Reshaping a minibinder for integration host factor subunit beta

The target is integration host factor subunit beta from a Marinimicrobia bacterium, a member of a family of DNA-bending proteins.

Target sequence: MKKITYTRKDITRRASYRLHLTSDETKTLVDCFFDVIYEMIVEKKDKVHIEIRNFGTFDVIPTKRRQNARNPRTKEKVIIPSRRRVVFKPSKKIKNELYKKKIFN

Starting binder, 66 residues: MTQEEAREYLRNFLKTAPDRFKAELSFYLFFAFLFSEDEAREYVDRTTDNPELKKAAYAIIELINS

Co-folded model of the target and the binder:
């Protein structure tokens, strides 16, 4: 089964074709969009929810962390920093398209 | 607005606009791909009263749907 990988460069090129702009001109907007999404995801908040209609949601939520961890030599409590993870959930519009019957099945 | 006018306006906006307006415009680009033309225009109208930003967003919507 072949894997197809698209990069930010591919996104920019396809957007530039749709906009009738050069790739360099389009890159400014594409980079800015992802910079803003990055900033929202990494905000120092307990939880972040980003909702994008017709596309999906990003949820930044705490990961399960070990409690009661102790240094095995000293028995002192080890402070385990809070970690977060990002989860993407596609919209119903995308899910419906993915559930359509494949022609070659 | 013609396609050439839209491109020229957008080029000039990208050269001169503050970063916060470019950031907002980047979301209007993203939504122009996701929404119908009418929905995208309505979203812009609902979201900003700034005439320069609104015109830049309309330029994007025009270009994508032309």
């Amino acid at each position: 089964m072949k894997k197809i990988t698209y990069t930010r460069k591919d996104i920019t090129r396809r957007a530039s074709y749709r906009l009738h702009l050069t790739s360099d001109e389009t890159k400014t907007l594409v980079d800015c969009f992802f910079d803003v999404i990055y900033e929202m995801i990494v905000e120092k908040k307990d939880k972040v929810h980003i909702e994008i209609r017709n596309f999906g949601t990003f949820d930044v939520i705490p990961t399960k962390r070990r409690q009661n961890a102790r240094n095995p030599r000293t028995k002192e409590k080890v402070i385990i920093p809070s970690r977060r993870r990002v989860v993407f959930k596609p919209s119903k519009k995308i899910k419906n398209e993915l559930y359509k019957k494949k022609i070659f099945n | 607005m013609t396609q050439e006018e839209a491109r020229e306006y957008l080029r000039n906006f990208l050269k001169t606009a503050p970063d916060r307006f470019k950031a907002e415009l980047s979301f209007y680009l993203f939504f122009a791909f996701l929404f119908s033309e009418d929905e995208a225009r309505e979203y812009v109208d609902r979201t900003t009263d700034n005439p320069e930003l609104k015109k830049a967003a309309y330029a994007i919507i025009e270009l994508i749907n032309s």

The site includes the target's helical residues Ala15, Arg18, Leu19, Glu25, Thr28, Leu29, Cys32, Phe33, Val36, Ile37 and Lys93. Strands supply Ile52 and Phe55, and loops supply His20, Leu21, Arg53 and Asn54.

Nothing here is assayed: all structures and effects on binding are a model's predictions. Each round makes replacements in the binder and is compared with the best design so far, called the template.

1. What happens with p.Gln3Val and p.Leu29Ile together? Binder Gln3, in helix 1, has no steady target contact, while binder Leu29, in helix 2, rests on target Leu19 and Leu29. Result: computed binding goes down. Val3 makes no steady contact either, and Ile29 keeps both partners. Binder Leu63 gains target His20, but binder Arg11, Leu25 and Ser26 lose their packing on target Leu21, Leu29 and Cys32, respectively. The fit may have shifted, though neither replacement can be singled out.

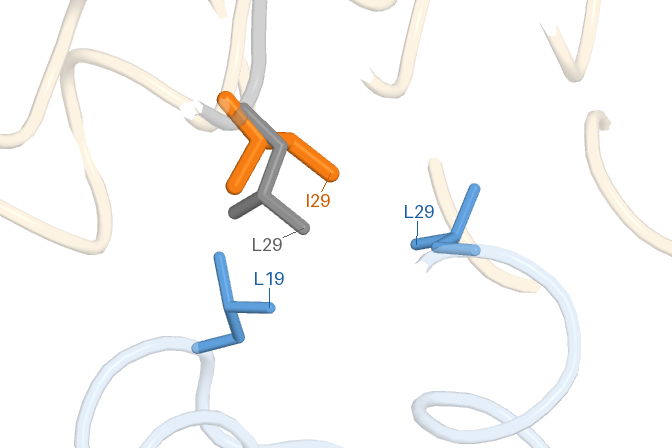
The p.Leu29Ile replacement beside target Leu19 and Leu29, with the old side chain gray, the new one orange and target residues blue. The close-ups each come from a single predicted structure, whose polar contacts are dashed; the text goes by what most predictions agree on, which may be fewer bonds.

2. What does p.Phe27Leu do in helix 2, where the binder's ring lies against target Phe33, Val36 and Ile37? Result: the modelled interface deteriorates. Leu27 retains only target Phe33. Leucine is also hydrophobic, but seems too small to span this nonpolar patch.

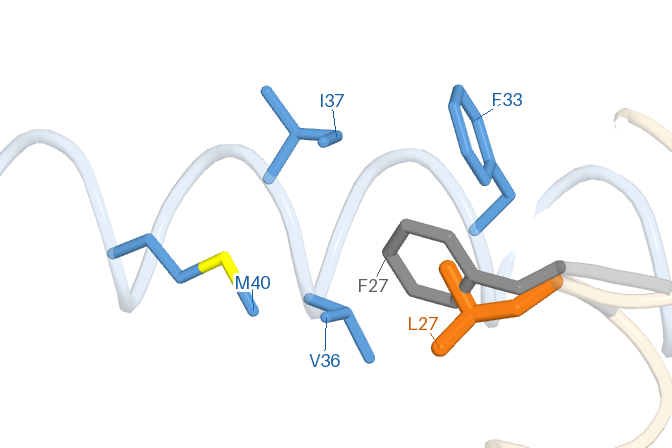
The p.Phe27Leu replacement with target Phe33, Val36, Ile37 and Met40.

3. How do p.Arg11Met and p.Leu34Ala fare as a pair? Binder Arg11, in helix 1, touches target Leu21 and forms a salt bridge with Glu25. Binder Leu34, in helix 2, packs against target Phe55 and has a backbone hydrogen bond with Lys93. Result: down goes computed binding. Met11 keeps both neighbours without the salt bridge, and Ala34 only grazes target Asn54 and Lys93. Binder Arg7 trades packing on target His20 for a hydrogen bond to its backbone. The lost charge pair, the lost nonpolar bulk or both could be responsible.

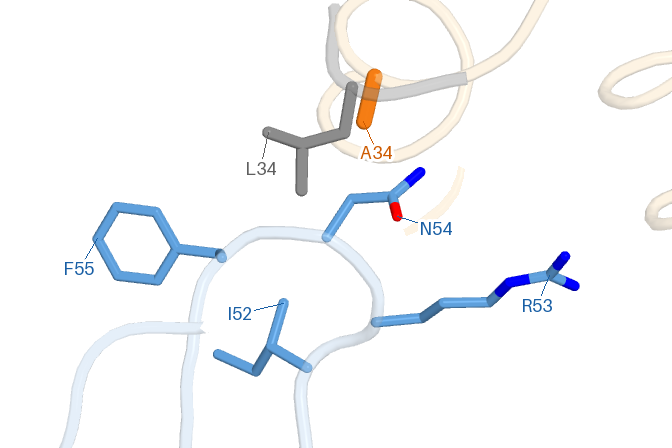
The p.Leu34Ala replacement with target Ile52, Arg53, Asn54 and Phe55.

4. What follows from p.Phe30Thr? Binder Phe30, in helix 2, sits among target Phe33, Ile52 and Phe55. Result: the modelled interface deteriorates sharply, and the binder can no longer be placed with confidence. A plausible cause is threonine's polar hydroxyl, which would find few hydrogen-bond partners among these greasy side chains.

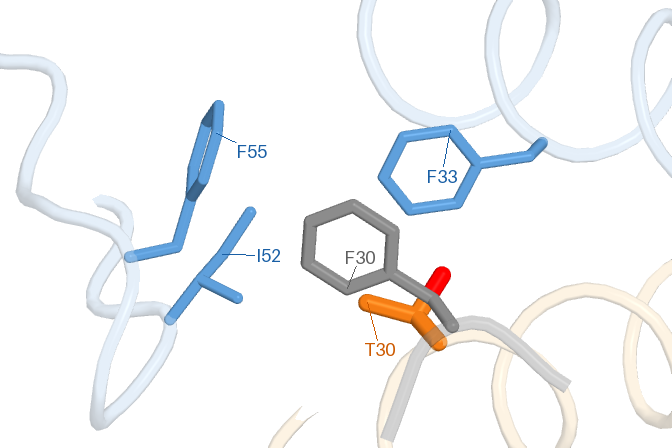
The p.Phe30Thr replacement with target Phe33, Ile52 and Phe55.

5. How does p.Leu34Phe alter the binder's contact with target Phe55 and Lys93? Result: computed binding goes down. Phe34 still meets target Phe55, but the backbone hydrogen bond now involves Asn54 instead of Lys93. The ring may fit less comfortably than leucine, although the contacts give no clear explanation.

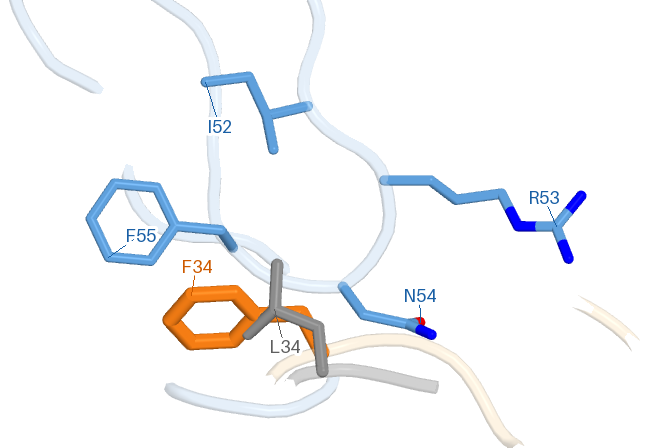
The p.Leu34Phe replacement with target Ile52, Arg53, Asn54 and Phe55.

6. What is the effect of p.Arg7Phe in helix 1, where the binder's arginine lies along target His20 and Leu21? Result: the modelled interface deteriorates. Phe7 touches the same residues, so the contacts do not account for the change. A flexible, polar side chain may simply suit this target loop better.

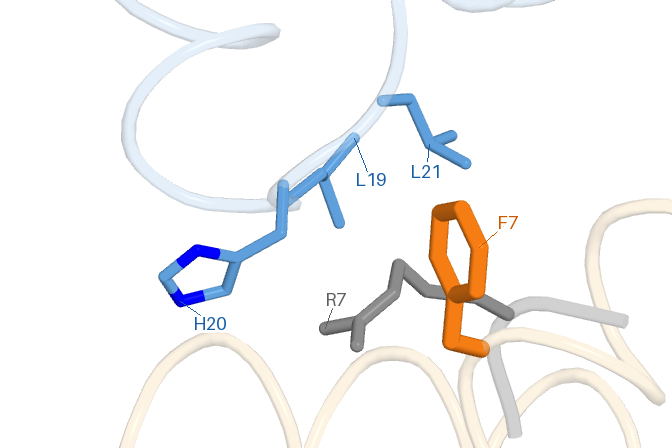
The p.Arg7Phe replacement with target Leu19, His20 and Leu21.

7. What comes of combining p.Ile60Arg and p.Leu63Gly? Both original residues belong to binder helix 4 and press on target Leu19. Result: computed binding goes down steeply, with no reliable pose. Arginine brings charge to a nonpolar contact, while glycine removes a side chain and tends to loosen helices. Either could do the damage.

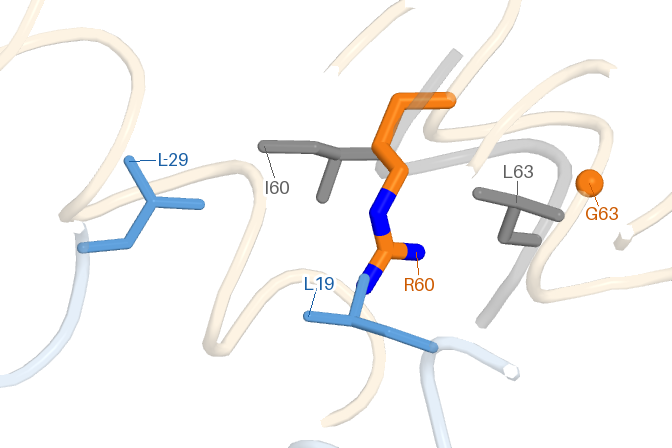
The p.Ile60Arg and p.Leu63Gly variant, laid onto the template's pose, with target Leu19 and Leu29.

8. How does the binder respond to p.Leu14Phe? Its Leu14, in helix 1, leans on target Leu29. Result: there is a large deterioration in the modelled interface, and the binder's position becomes uncertain. The rigid ring is probably too bulky for the space beside this target helix.

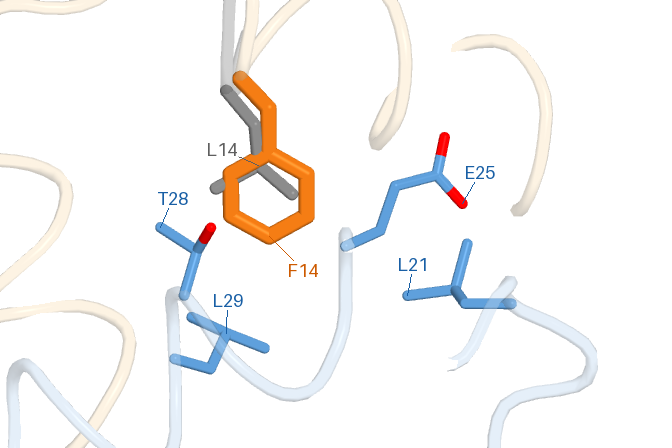
The p.Leu14Phe replacement with target Leu21, Glu25, Thr28 and Leu29.

9. What does p.Ala23Leu change in helix 2, where the binder's alanine just brushes target Cys32 and Val36? Result: computed binding goes down. Leu23 does pack against both residues, so added contact is no guarantee of a better design. Its bulk may strain the neighbouring fit, but the contacts do not show this.

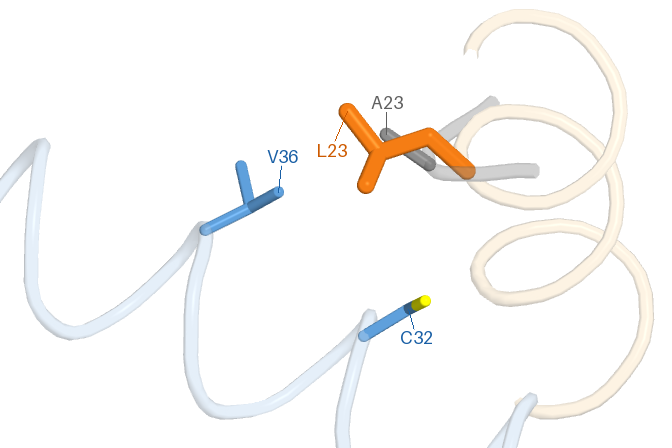
The p.Ala23Leu replacement with target Cys32 and Val36.

10. Where does p.Phe30Leu lead, putting an aliphatic side chain in place of the binder ring that meets target Phe33, Ile52 and Phe55? Result: the modelled interface deteriorates, though less than with threonine. Leu30 keeps target Phe33 and Ile52 but loses Phe55, and binder Ser26 leaves target Cys32. Leucine's particular shape may seat the helix less well; the lost contacts need not be the cause.

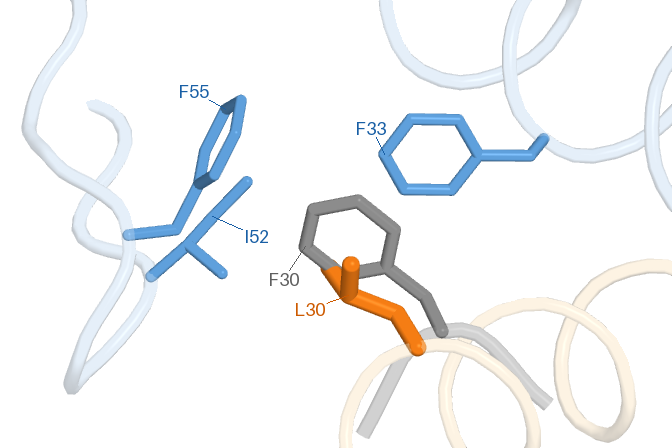
The p.Phe30Leu replacement with target Phe33, Ile52 and Phe55.

11. What about p.Leu34His, at the binder leucine that touches target Phe55 and bonds through the backbone to Lys93? Result: computed binding goes down, and no dependable pose emerges. A polar ring is probably a poor partner for target Phe55. With phenylalanine also faring worse, the position seems to prefer leucine's aliphatic shape.

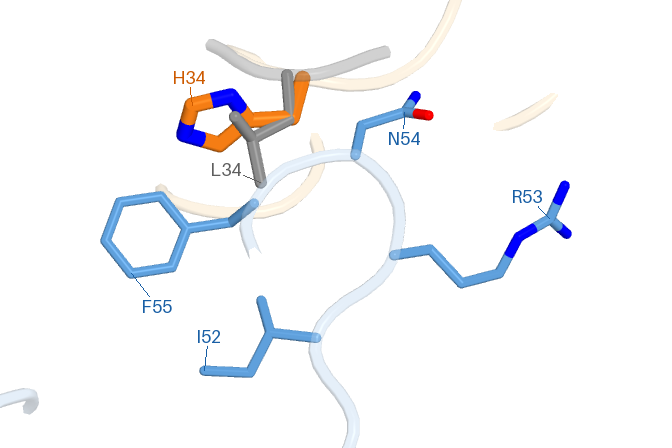
The p.Leu34His replacement with target Ile52, Arg53, Asn54 and Phe55.

12. What happens when p.Leu63Asp changes the binder's helix 4 contact with target Leu19? Result: the modelled interface deteriorates severely, leaving the binding arrangement unresolved. Aspartate is short and charged, and shedding its water to lie against a leucine is likely to be costly.

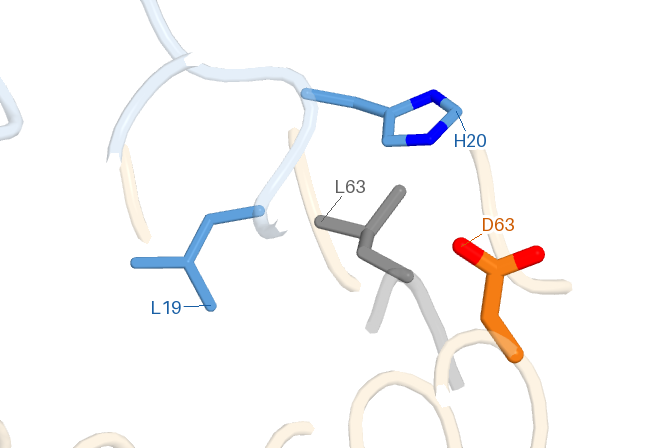
The p.Leu63Asp replacement with target Leu19 and His20.

13. How much does p.Ile64Val matter? Binder Ile64, in helix 4, lies against target Arg18 and Leu19. Result: computed binding stays about level, and the template is kept. Val64, one carbon smaller, only skims those residues, which suggests that close packing here contributes little.

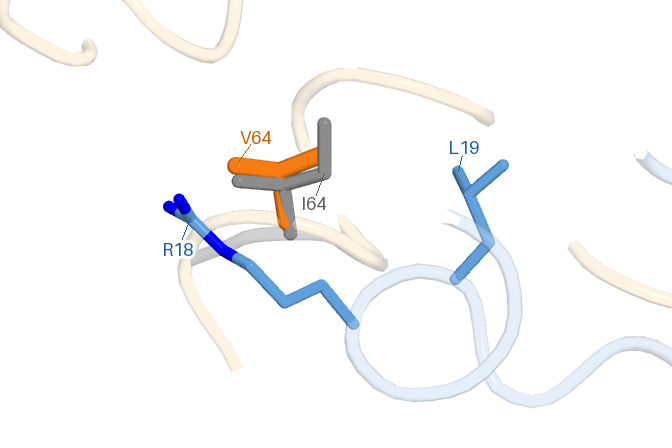
The p.Ile64Val replacement with target Arg18 and Leu19.

14. What do p.Ser26Tyr and p.Ile64Trp do together? Binder Ser26, in helix 2, nestles against target Leu29, Cys32 and Phe33, and binder Ile64 meets target Arg18 and Leu19. Result: a steep fall in computed binding leaves no trustworthy pose. Both replacements add large rings. Crowding around the small serine's position is plausible, but this round cannot separate the two effects.

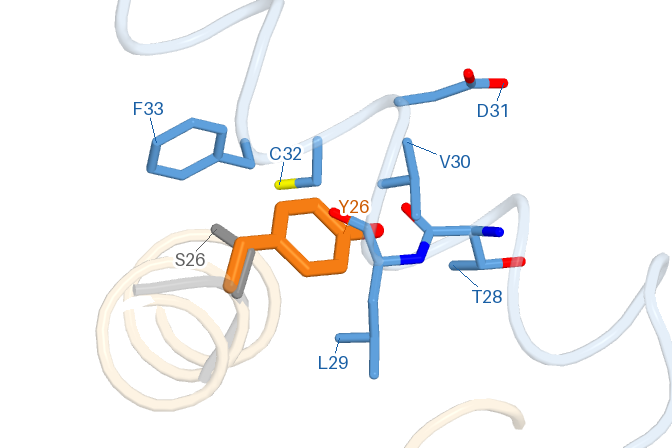
The p.Ser26Tyr replacement, with the variant laid onto the template's pose, beside target Thr28 through Phe33.

15. What follows from p.Leu14Ile with p.Phe35Met? Binder Leu14 touches target Leu29, while binder Phe35, in the loop after helix 2, rests on target Arg53. Result: the modelled interface improves, and this variant becomes the template. Ile14 reaches both target Thr28 and Leu29, Met35 has no steady contact, and binder Leu63 picks up target His20. Isoleucine's compact branching may suit a space that phenylalanine does not, but the credit cannot be assigned to either replacement alone.

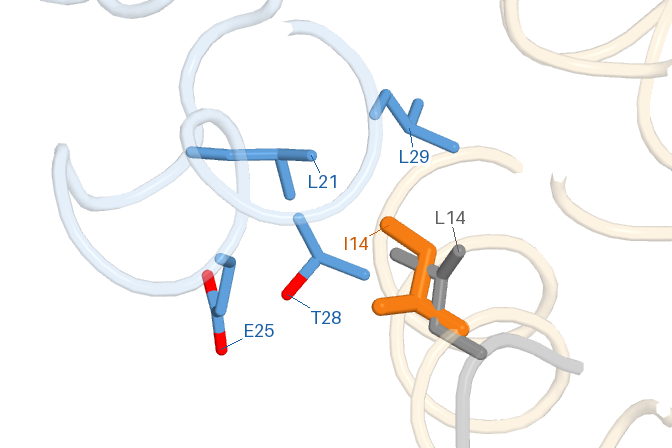
The p.Leu14Ile replacement with target Leu21, Glu25, Thr28 and Leu29.

16. How does p.Ser26Phe fare? In the current template, binder Ser26 fits against target Leu29, Cys32 and Phe33 and hydrogen-bonds to the backbone of that Phe33. Result: computed binding goes down sharply, and the model cannot settle on a placement. Phenylalanine lacks the hydroxyl and probably overfills the gap between the helices. Such crowding would also fit the tyrosine variant of round 14.

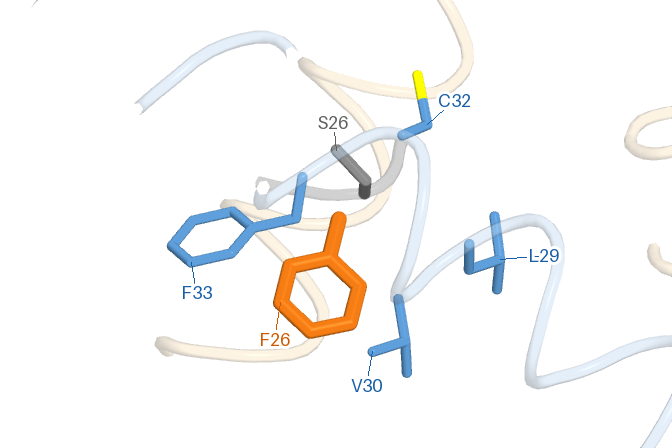
The p.Ser26Phe replacement with target Leu29, Val30, Cys32 and Phe33.

17. What is the effect of p.Leu63Tyr, now that binder Leu63 contacts both target Leu19 and His20? Result: the modelled interface deteriorates greatly, with no convincing pose. Tyrosine's broad, stiff ring and hydroxyl may be hard to accommodate between binder helix 4 and the target.

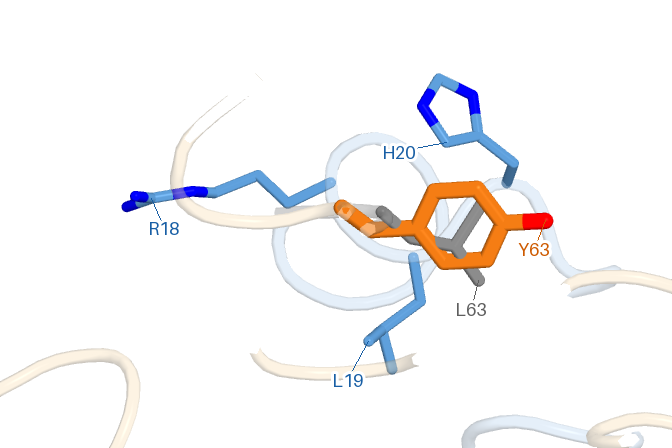
The p.Leu63Tyr replacement with target Arg18, Leu19 and His20.

18. And what of p.Leu63Met, at the same binder leucine beside target Leu19 and His20? Result: computed binding goes up, and the replacement is carried forward. Met63 keeps both partners, while binder Arg7 loses target Leu21, so the contacts alone do not explain the gain. Methionine may adapt better, staying nonpolar without tyrosine's rigid bulk or aspartate's charge.

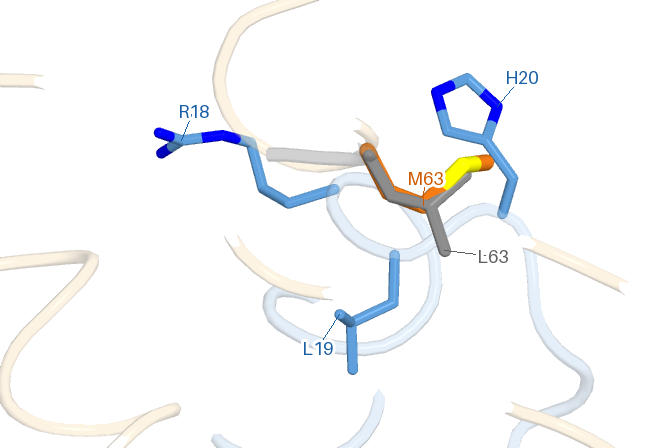
The p.Leu63Met replacement with target Arg18, Leu19 and His20.

19. What does p.Phe30Val do where the binder's ring meets target Phe33, Ile52 and Phe55? Result: the modelled interface improves, giving a new template. Val30 touches only target Phe33, and binder Phe31 loses target Ile52, while binder Leu34 regains packing on target Phe55. A compact nonpolar residue may let helix 2 settle differently. Threonine has a similar shape but is polar, and leucine is longer and branches farther out. Both were tried in the starting design, however, so the comparison is imperfect.

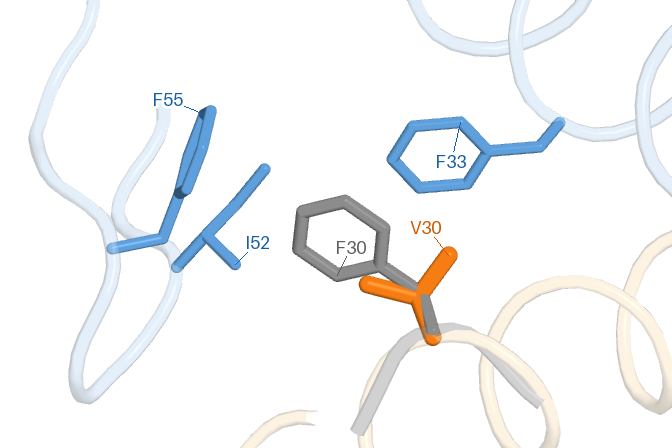
The p.Phe30Val replacement with target Phe33, Ile52 and Phe55.

The best design overall carries p.Leu14Ile, p.Phe30Val, p.Phe35Met and p.Leu63Met. Its computed binding is far above that of the starting binder, and its interface is predicted with confidence.

Final binder: MTQEEAREYLRNFIKTAPDRFKAELSFYLVFAFLMSEDEAREYVDRTTDNPELKKAAYAIIEMINS

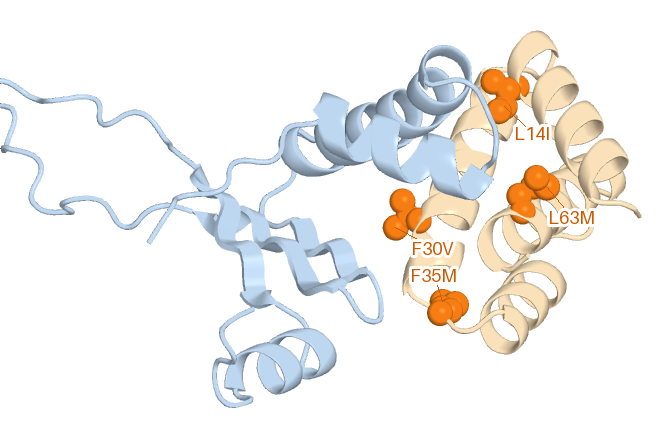
The final complex, with the target pale blue, the binder pale orange and side chains that differ from the start as orange spheres.

What does this target want from a binder? The predictions favor a largely nonpolar face with carefully sized side chains, centred on binder helix 2. There, small Ser26 fits close to the target helix and hydrogen-bonds to its backbone, aromatic Phe27 spans target Phe33, Val36 and Ile37, compact Val30 meets target Phe33, and aliphatic Leu34 meets target Phe55. Binder Leu25 and Leu29 cover target Leu29, and binder Phe33 lies on target Ala15 and Arg18, though these positions are not tested singly.

On the flanks, the predictions favor nonpolar Ile60 and flexible Met63 from the binder against target Leu19, with either isoleucine or valine at binder position 64. In binder helix 1, they favor Arg7 by target His20. They are also consistent with keeping binder Arg11 paired with target Glu25 and binder Ile14 against target Thr28 and Leu29, although that evidence comes from paired replacements.

The predictions argue against aromatic rings at binder positions 7, 14, 26, 34 and 63, polar or charged side chains at 30, 34 and 63, and leucine at 23, 27 or 30. Throughout, they favor a good match of shape and polarity over simply adding contacts.